Reading side chains in a minibinder for an anti-sigma factor antagonist

The target is an anti-sigma factor antagonist, a type of protein that helps regulate bacterial transcription. Its site is a mostly helical surface, with hydrophobic side chains bordered by polar and acidic ones. Every structure and binding outcome described here is computed rather than measured.

The target sequence: MVTRPSSPCPSLSPYRTRTGAPVSDQSLTLTTHHHPAGVWVLTVSGELDHHTSPRFREALNEITLSTDTGLVLELSGLTYCDSTGITVLVTAYQRAQASGTELNVAGASPHLLRLFGVVGLDQVFTLQLTTEHAIAALRS

The starting binder, 74 residues long: SLEEVLRETRRFRAEPPSVEDKLRLSAFMAHYLDARAALDEEMFLAAVRSVGGDSPSFKRLEARLLEALRELGQ

Computed backbone of the complex, before any changes:
Amino acid sequence: MVTRPSSPCPSLSPYRTRTGAPVSDQSLTLTTHHHPAGVWVLTVSGELDHHTSPRFREALNEITLSTDTGLVLELSGLTYCDSTGITVLVTAYQRAQASGTELNVAGASPHLLRLFGVVGLDQVFTLQLTTEHAIAALRS
Amino acid sequence: SLEEVLRETRRFRAEPPSVEDKLRLSAFMAHYLDARAALDEEMFLAAVRSVGGDSPSFKRLEARLLEALRELGQ
């Protein structure tokens, strides 16, 4: 089943946005891990949309990309992805390509894989079932 | 129809375009799907400007997607 294209970001209630409320962008969690095999793993959990995409771009900017490294985008925790989300994933691929870094995508859910098929990213991304498969492929 | 649009985008991908063109086509399709769900032509046009892509093949696809969006909004 295809992930629905997003409507505009839902407006946060005024209560949460006007009064010392907790950080409103806890809907995306990003972790970066450097695997001993010389591969960066960026783990993406939660929602990737207009609100959260700047944090994804920042995390990507902090990774050193070079011909001597690989990059895995671990997407098994990604639960929502709209057109802004697709755009930042495309940006990640473009940066890797420009730096000579080989990028693999791991763990995409069946819904996300259907979305990739509709927009054609399945013909561009190297898709792996797990991060372990992706690391193995990048080392070969 | 949506099926015809999707078939046309597959033809553009099957031609030997660069990886960059394939990536831009994917972004175009994602933005079309959002604009289609919202029935919002300005959303589509703004996104097309930000994504880029000025080859003749992209311009033809852009025109086809805009036409399809307008037909849905009738």
């Amino acid at each position: 089943m295809v992930t629905r294209p997003s409507s505009p970001c839902p407006s946060l209630s005024p209560y949460r946005t006007r009064t010392g409320a907790p950080v409103s962008d806890q809907s995306l969690t990003l972790t970066t891990h450097h695997h001993p095999a010389g591969v960066w793993v960026l783990t993406v959990s939660g929602e990737l949309d207009h609100h959260t995409s700047p944090r994804f771009r920042e995390a990507l900017n902090e990774i050193t990309l070079s011909t001597d490294t690989g990059l895995v985008l671990e997407l098994s925790g990604l639960t929502y992805c709209d057109s802004t989300g697709i755009t930042v994933l495309v940006t990640a691929y473009q940066r890797a390509q420009a730096s000579g870094t080989e990028l693999n995508v791991a763990g995409a859910s069946p819904h996300l894989l259907r979305l990739f098929g509709v927009v054609g990213l399945d013909q561009v991304f190297t898709l792996q079932l797990t991060t372990e498969h992706a690391i193995a492929a990048l080392r070969s | 129809s949506l099926e015809e649009v999707l078939r046309e985008t597959r033809r553009f991908r099957a031609e030997p375009p660069s990886v960059e063109d394939k990536l831009r086509l994917s972004a175009f399709m994602a933005h079309y799907l959002d604009a289609r769900a919202a029935l919002d032509e300005e959303m589509f046009l703004a996104a097309v400007r930000s994504v880029g892509g000025d080859s003749p093949s992209f311009k033809r696809l852009e025109a086809r997607l805009l036409e399809a969006l307008r037909e849905l909004g009738q």

Each design makes one or more swaps in the parent sequence, meaning the best binder so far.

What happens when L6→K, L23→Y and D34→S are made together? Binder L6 grazes target V118, L23 rests against target V90, Y93 and V124, and D34 hydrogen bonds to target S83. The modelled interface deteriorates sharply, and no reliable binding arrangement emerges. Both a hydrophobic and a polar anchor may be disturbed, but no single swap can be blamed.

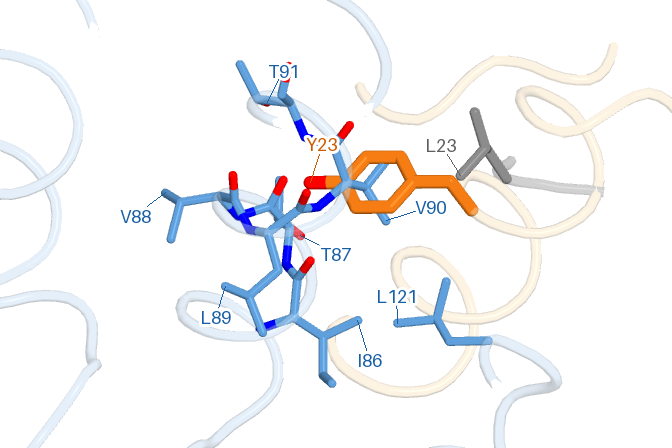
L23→Y is overlaid on the parent's pose near target T87, V90 and L121, with the old side chain gray, the new one orange and target residues blue. Only one of the repeated predictions is pictured each time, with dashes for its possible hydrogen bonds; a bond that most other predictions lack is treated as absent in the text.

How does L6→F fare alone, in the binder's first helix where leucine just reaches target V118? The modelled interface is essentially unchanged, and the parent sequence stays. Phenylalanine lies more fully against V118, but that extra contact apparently counts for little.

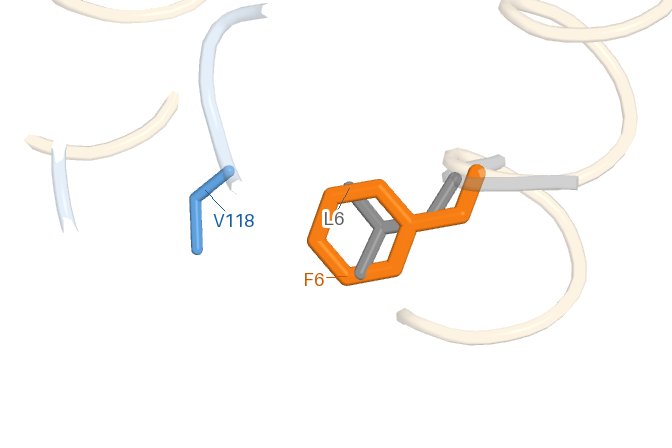
L6→F is shown beside target V118.

What about V19→A, L23→K and L33→P, all in the second helix? V19 brushes target Y93, Q97 and V124, L23 covers the target's hydrophobic patch around V90, and L33 touches target P5. The set is predicted to destabilize the complex greatly, leaving its geometry uncertain. Burying a charge and putting proline in a helix are both plausible causes.

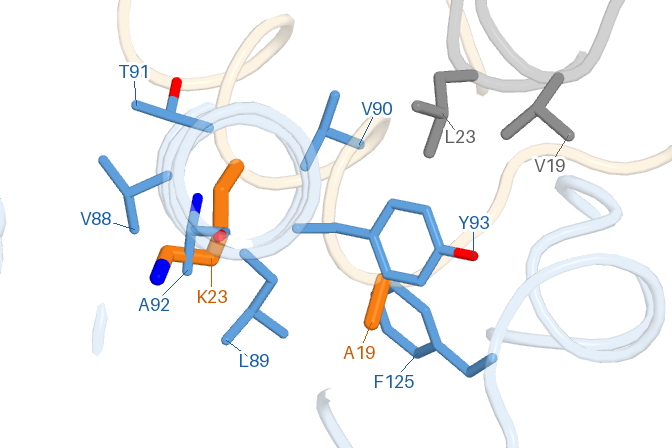
L23→K and V19→A are overlaid on the parent's pose near target V90 and Y93.

Does D34→N matter, given that the second-helix aspartate hydrogen bonds to the backbone and side chain of target S83? The modelled interface deteriorates, and the binder has no dependable placement. Asparagine is similar in size but trades an acceptor oxygen for a donor group, which may suit S83 less well.

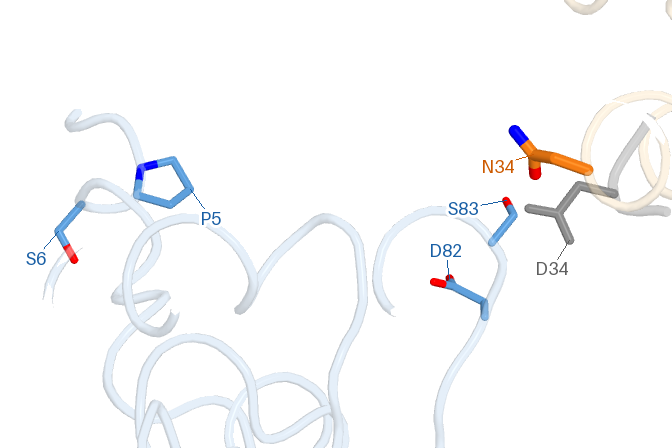
D34→N is shown with target P5, S6, D82 and S83.

What follows from A30→R, H31→Y and A37→E along the same helix? A30 sits against target S83 and I86, H31 hydrogen bonds to target S83 and T87, and A37 skims target P5. The modelled interface deteriorates severely, with no trustworthy contacts to inspect. Every swap adds bulk, so crowding is a reasonable guess.

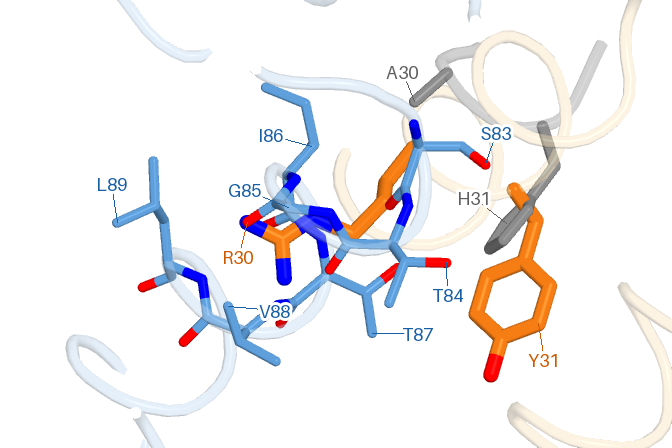
A30→R and H31→Y are overlaid on the parent's pose near target S83, I86 and T87.

What does R13→I do in the first helix, where arginine hydrogen bonds to the backbone of target V119 and touches G120? It is predicted to destabilize the complex greatly, and no clear docking results. Isoleucine's side chain cannot make that bond, on which this particular parent sequence may depend.

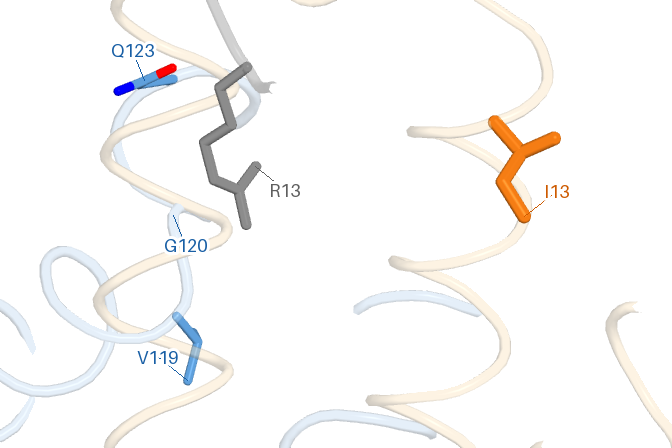
R13→I is overlaid on the parent's pose near target V119, G120 and Q123.

And S26→Y, replacing a second-helix serine that bonds to the backbone of target V119 and meets L121? The modelled interface deteriorates sharply, without a settled binding position. Tyrosine keeps a hydroxyl but carries it on a large ring, probably too far out for the same bond.

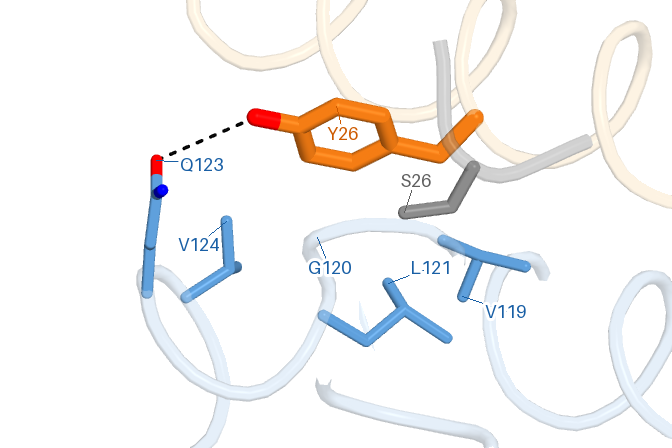
S26→Y is shown with target V119, L121 and V124.

How does H31→Y behave by itself, where histidine bonds to target S83 and T87? This swap alone is predicted to destabilize the complex greatly. The binder cannot be placed with confidence, perhaps because the longer tyrosine fits poorly against those small polar residues.

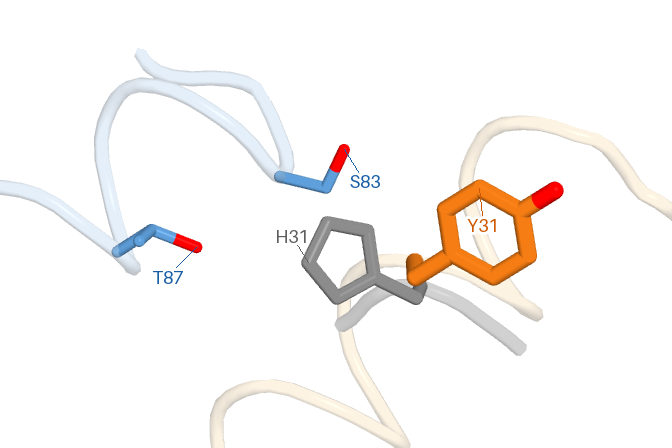
H31→Y is shown with target S83 and T87.

What comes of A27→I in the second helix and S50→E in the third, where neither old residue keeps contact with the target? The modelled interface improves greatly, and this design becomes the parent sequence. I27 nestles against target T87 and V90, while E50 makes no lasting contact. Binder L23 also gains contact with target Q94, though H31 loses its bond to target T87. Isoleucine plausibly fills space that alanine leaves empty, but the swaps are not tested apart.

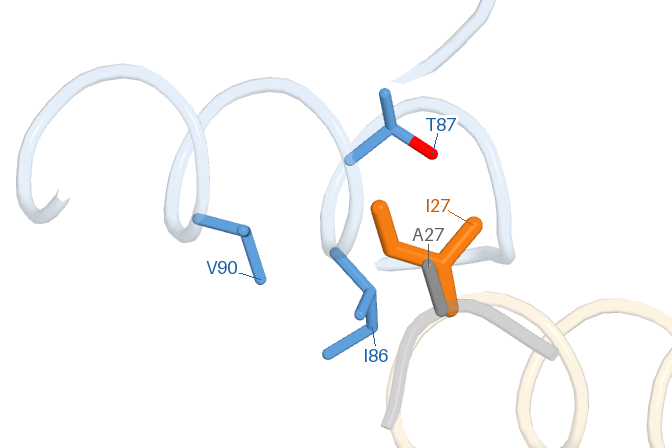
A27→I is shown with target I86, T87 and V90.

What if R13→I now comes with V5→I and G73→S? R13 bonds to the backbone of target V119 and touches G120 and Q123, while binder V5 and G73, in the first and fourth helices, have no regular partner on the target. The modelled interface holds about level, and the parent sequence stays. None of the new residues engages the target steadily, so the contacts do not explain why losing arginine is tolerated.

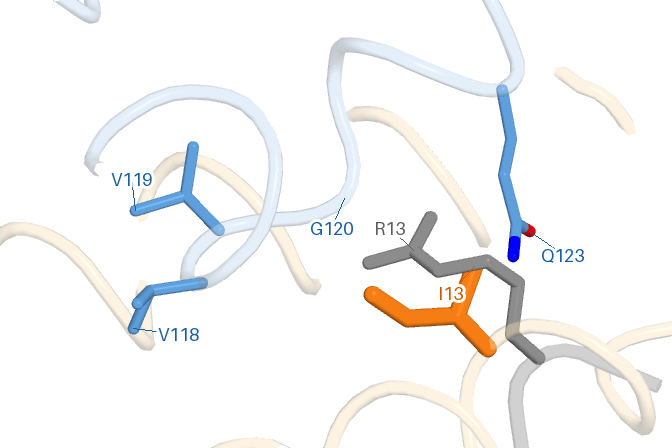
R13→I is shown with target V118, V119, G120 and Q123.

How do M29→I and H31→N fare, replacing second-helix residues that lean on target V119 and S83, respectively? The modelled interface deteriorates severely. Both contacts survive, and N31 even bonds to S83, but the binder shifts: R13 loses its bond to target V119, and L33 leaves target V118. The altered shapes may seat the whole helix less well.

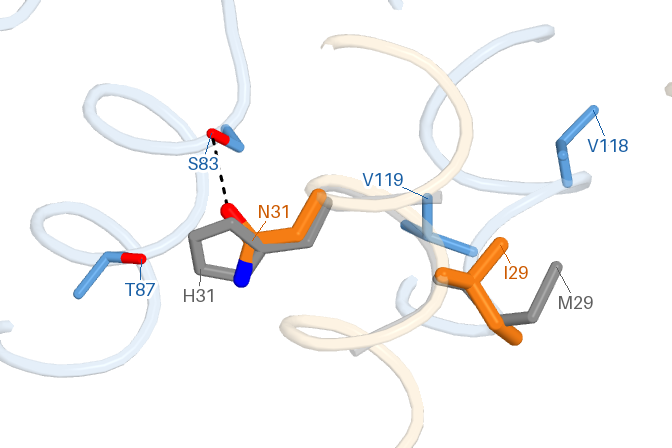
H31→N and M29→I are shown with target S83, T87, V118 and V119.

What of R13→N with L23→Y, where arginine holds the backbone of target V119 and leucine spans target V90, Y93, Q94 and V124? The pair is predicted to destabilize the complex greatly. N13 bonds to target Q123 instead, Y23 misses V90, and the binder moves. The ring may fit the patch less well than leucine, though either swap could be responsible.

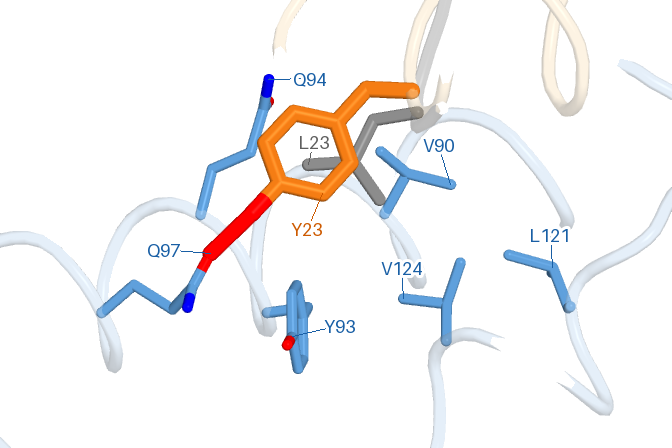
L23→Y is shown with target V90, Y93, Q94 and V124.

What does R13→I do alone in this parent sequence, where arginine meets target V119, G120 and Q123? The modelled interface deteriorates sharply. I13 finds no steady partner, and the binder repositions, with E71 and L72 reaching target R114 and V118 as L33 lets go of V118. The earlier companion swaps, V5→I and G73→S, seem to offset this loss for reasons that remain unclear.

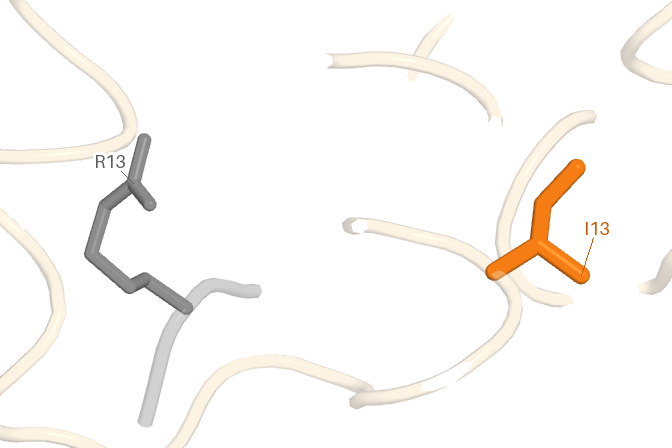
R13→I is shown with the parent binder overlaid on the new pose and no target residue close enough to draw.

What happens with L6→T, P16→A and V48→A? L6 now lies against target V118, while binder P16 in a loop and V48 in the third helix have no sustained target contact. The modelled interface improves, and all three swaps enter the parent sequence. T6 only grazes target G117 and V118, and neither alanine engages the target, so the contacts offer no clear explanation.

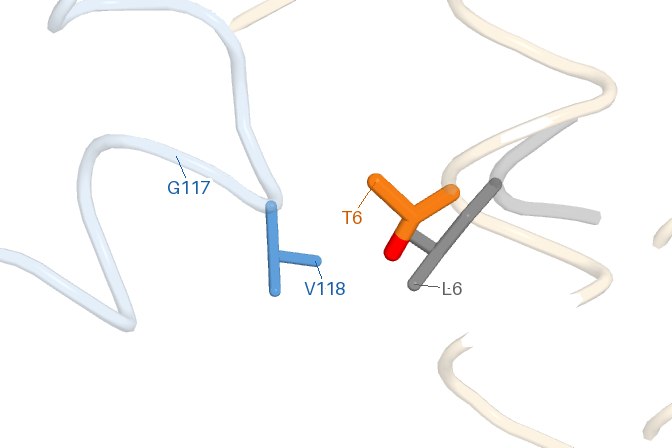
L6→T is shown with target G117 and V118.

How about R13→M with D34→R? R13 bonds to the backbone of target V119, and D34 bonds to target S83 while sitting near the like-charged target D82. The pair is predicted to destabilize the complex. M13 touches target G120, and binder R10 gains a bond to the backbone of target G117 and a salt bridge with D122. However, R34 hardly reaches S83, and binder H31 loses a bond to it. Those losses probably outweigh any relief of charge repulsion.

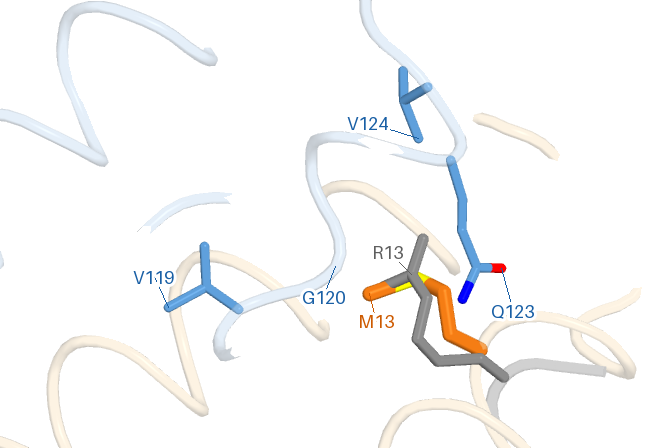
R13→M is shown with target V119, G120, Q123 and V124.

What results from L23→I, D34→Q and A38→T in the second helix? L23 covers the hydrophobic patch, D34 bonds to target S83, and A38 has no steady target contact. The modelled interface deteriorates greatly. Q34 keeps the S83 bonds, but I23 loses target V90 and V124, the binder shifts, and I27 leaves target T87. Branching nearer the backbone may spoil the fit at position 23, although that swap is not isolated.

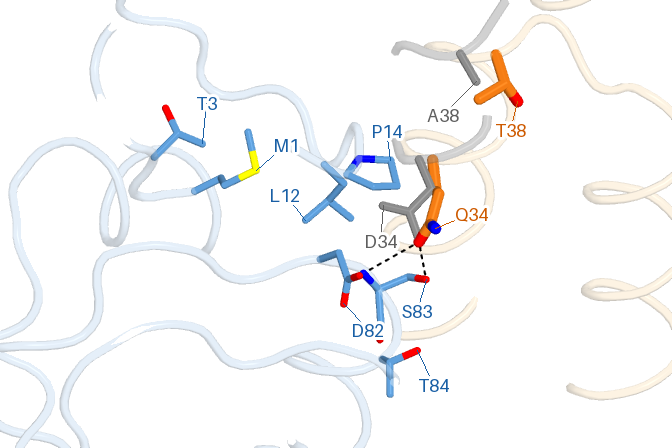
D34→Q and A38→T are shown with target P14, D82 and S83.

What does R13→I do in the parent sequence carrying T6, A16 and A48, where arginine still bonds to target V119 and touches G120? Here it is predicted to stabilize the complex, and it is carried forward. I13 rests on target Q123, T6 settles against target V118, and R10 engages the target's G117 backbone and D122. R10 may take over the polar anchoring in this background, which would explain why the same swap fares so differently elsewhere.

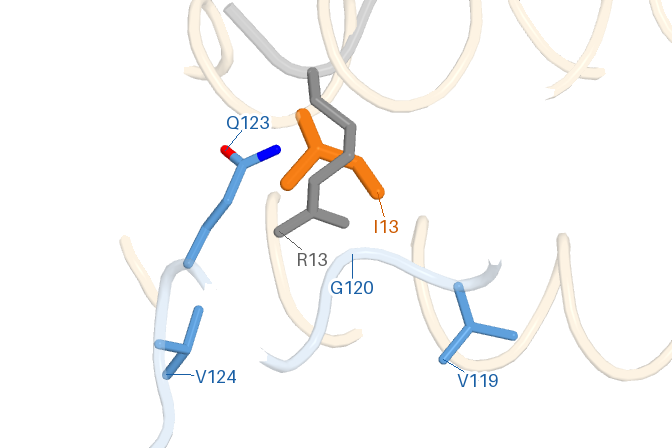
R13→I is shown with target V119, G120, Q123 and V124.

Where do T6→Y, R10→K and D34→A lead? T6 touches target V118, first-helix R10 engages target G117, D122 and Q123, and D34 bonds to target S83. The modelled interface deteriorates sharply. Y6 still meets V118 and K10 keeps the salt bridge, but the G117 bond disappears and A34 loses S83. The missing hydrogen bonds are the likely cost, in unknown shares.

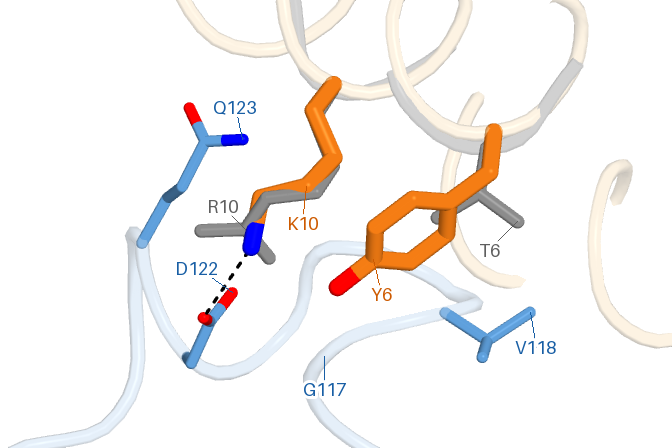
R10→K and T6→Y are shown near target G117, V118, D122 and Q123, with the parent binder overlaid on the new pose.

What does I27→W do where isoleucine sits against target T87 and V90? It is predicted to destabilize the complex. Tryptophan hydrogen bonds to T87 but loses V90, while binder H31 and D34 give up some of their bonding to target S83. The large ring probably disturbs the neighbouring polar contacts.

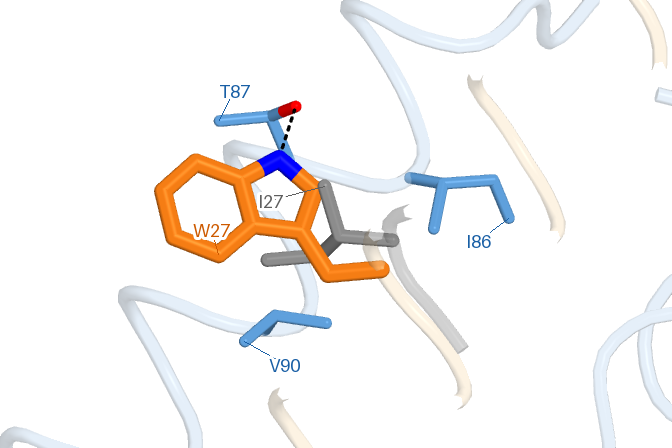
I27→W is shown with target I86, T87 and V90.

The best design overall carries L6→T, R13→I, P16→A, A27→I, V48→A and S50→E. Its modelled interface is greatly improved over the start and is predicted with confidence.

Its sequence: SLEEVTRETRRFIAEAPSVEDKLRLSIFMAHYLDARAALDEEMFLAAAREVGGDSPSFKRLEARLLEALRELGQ

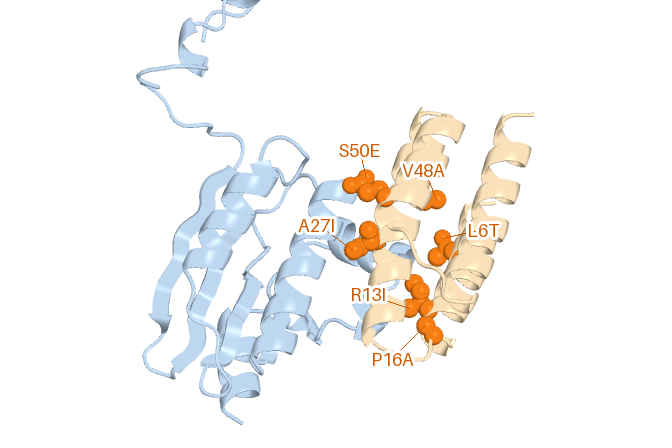
The whole final complex is shown with the target pale blue, the binder pale orange and side chains that differ from the start as orange spheres.

The predictions favor a second helix that lays medium-sized hydrophobic side chains along the target: L23 against target V90, Y93, Q94 and V124, I27 against target T87 and V90, and M29 and L33 around target V118. Between them they favor small residues, with S26 bonding to the backbone of target V119 and A30 beside target S83 and I86. Binder H31 and D34 supply hydrogen bonds to S83, and aspartate remains preferred despite nearby target D82.

In the first helix, the predictions favor arginine at position 10, reaching the target's G117 backbone and D122. Isoleucine at 13 helps only in the background carrying T6, A16 and A48, so it should not be transferred blindly. They disfavor large aromatic replacements at 26, 27 and 31 and asparagine at 34. On the weaker evidence of combined swaps, they also discourage replacing L23, making other changes at 34, or putting proline in the contact helix.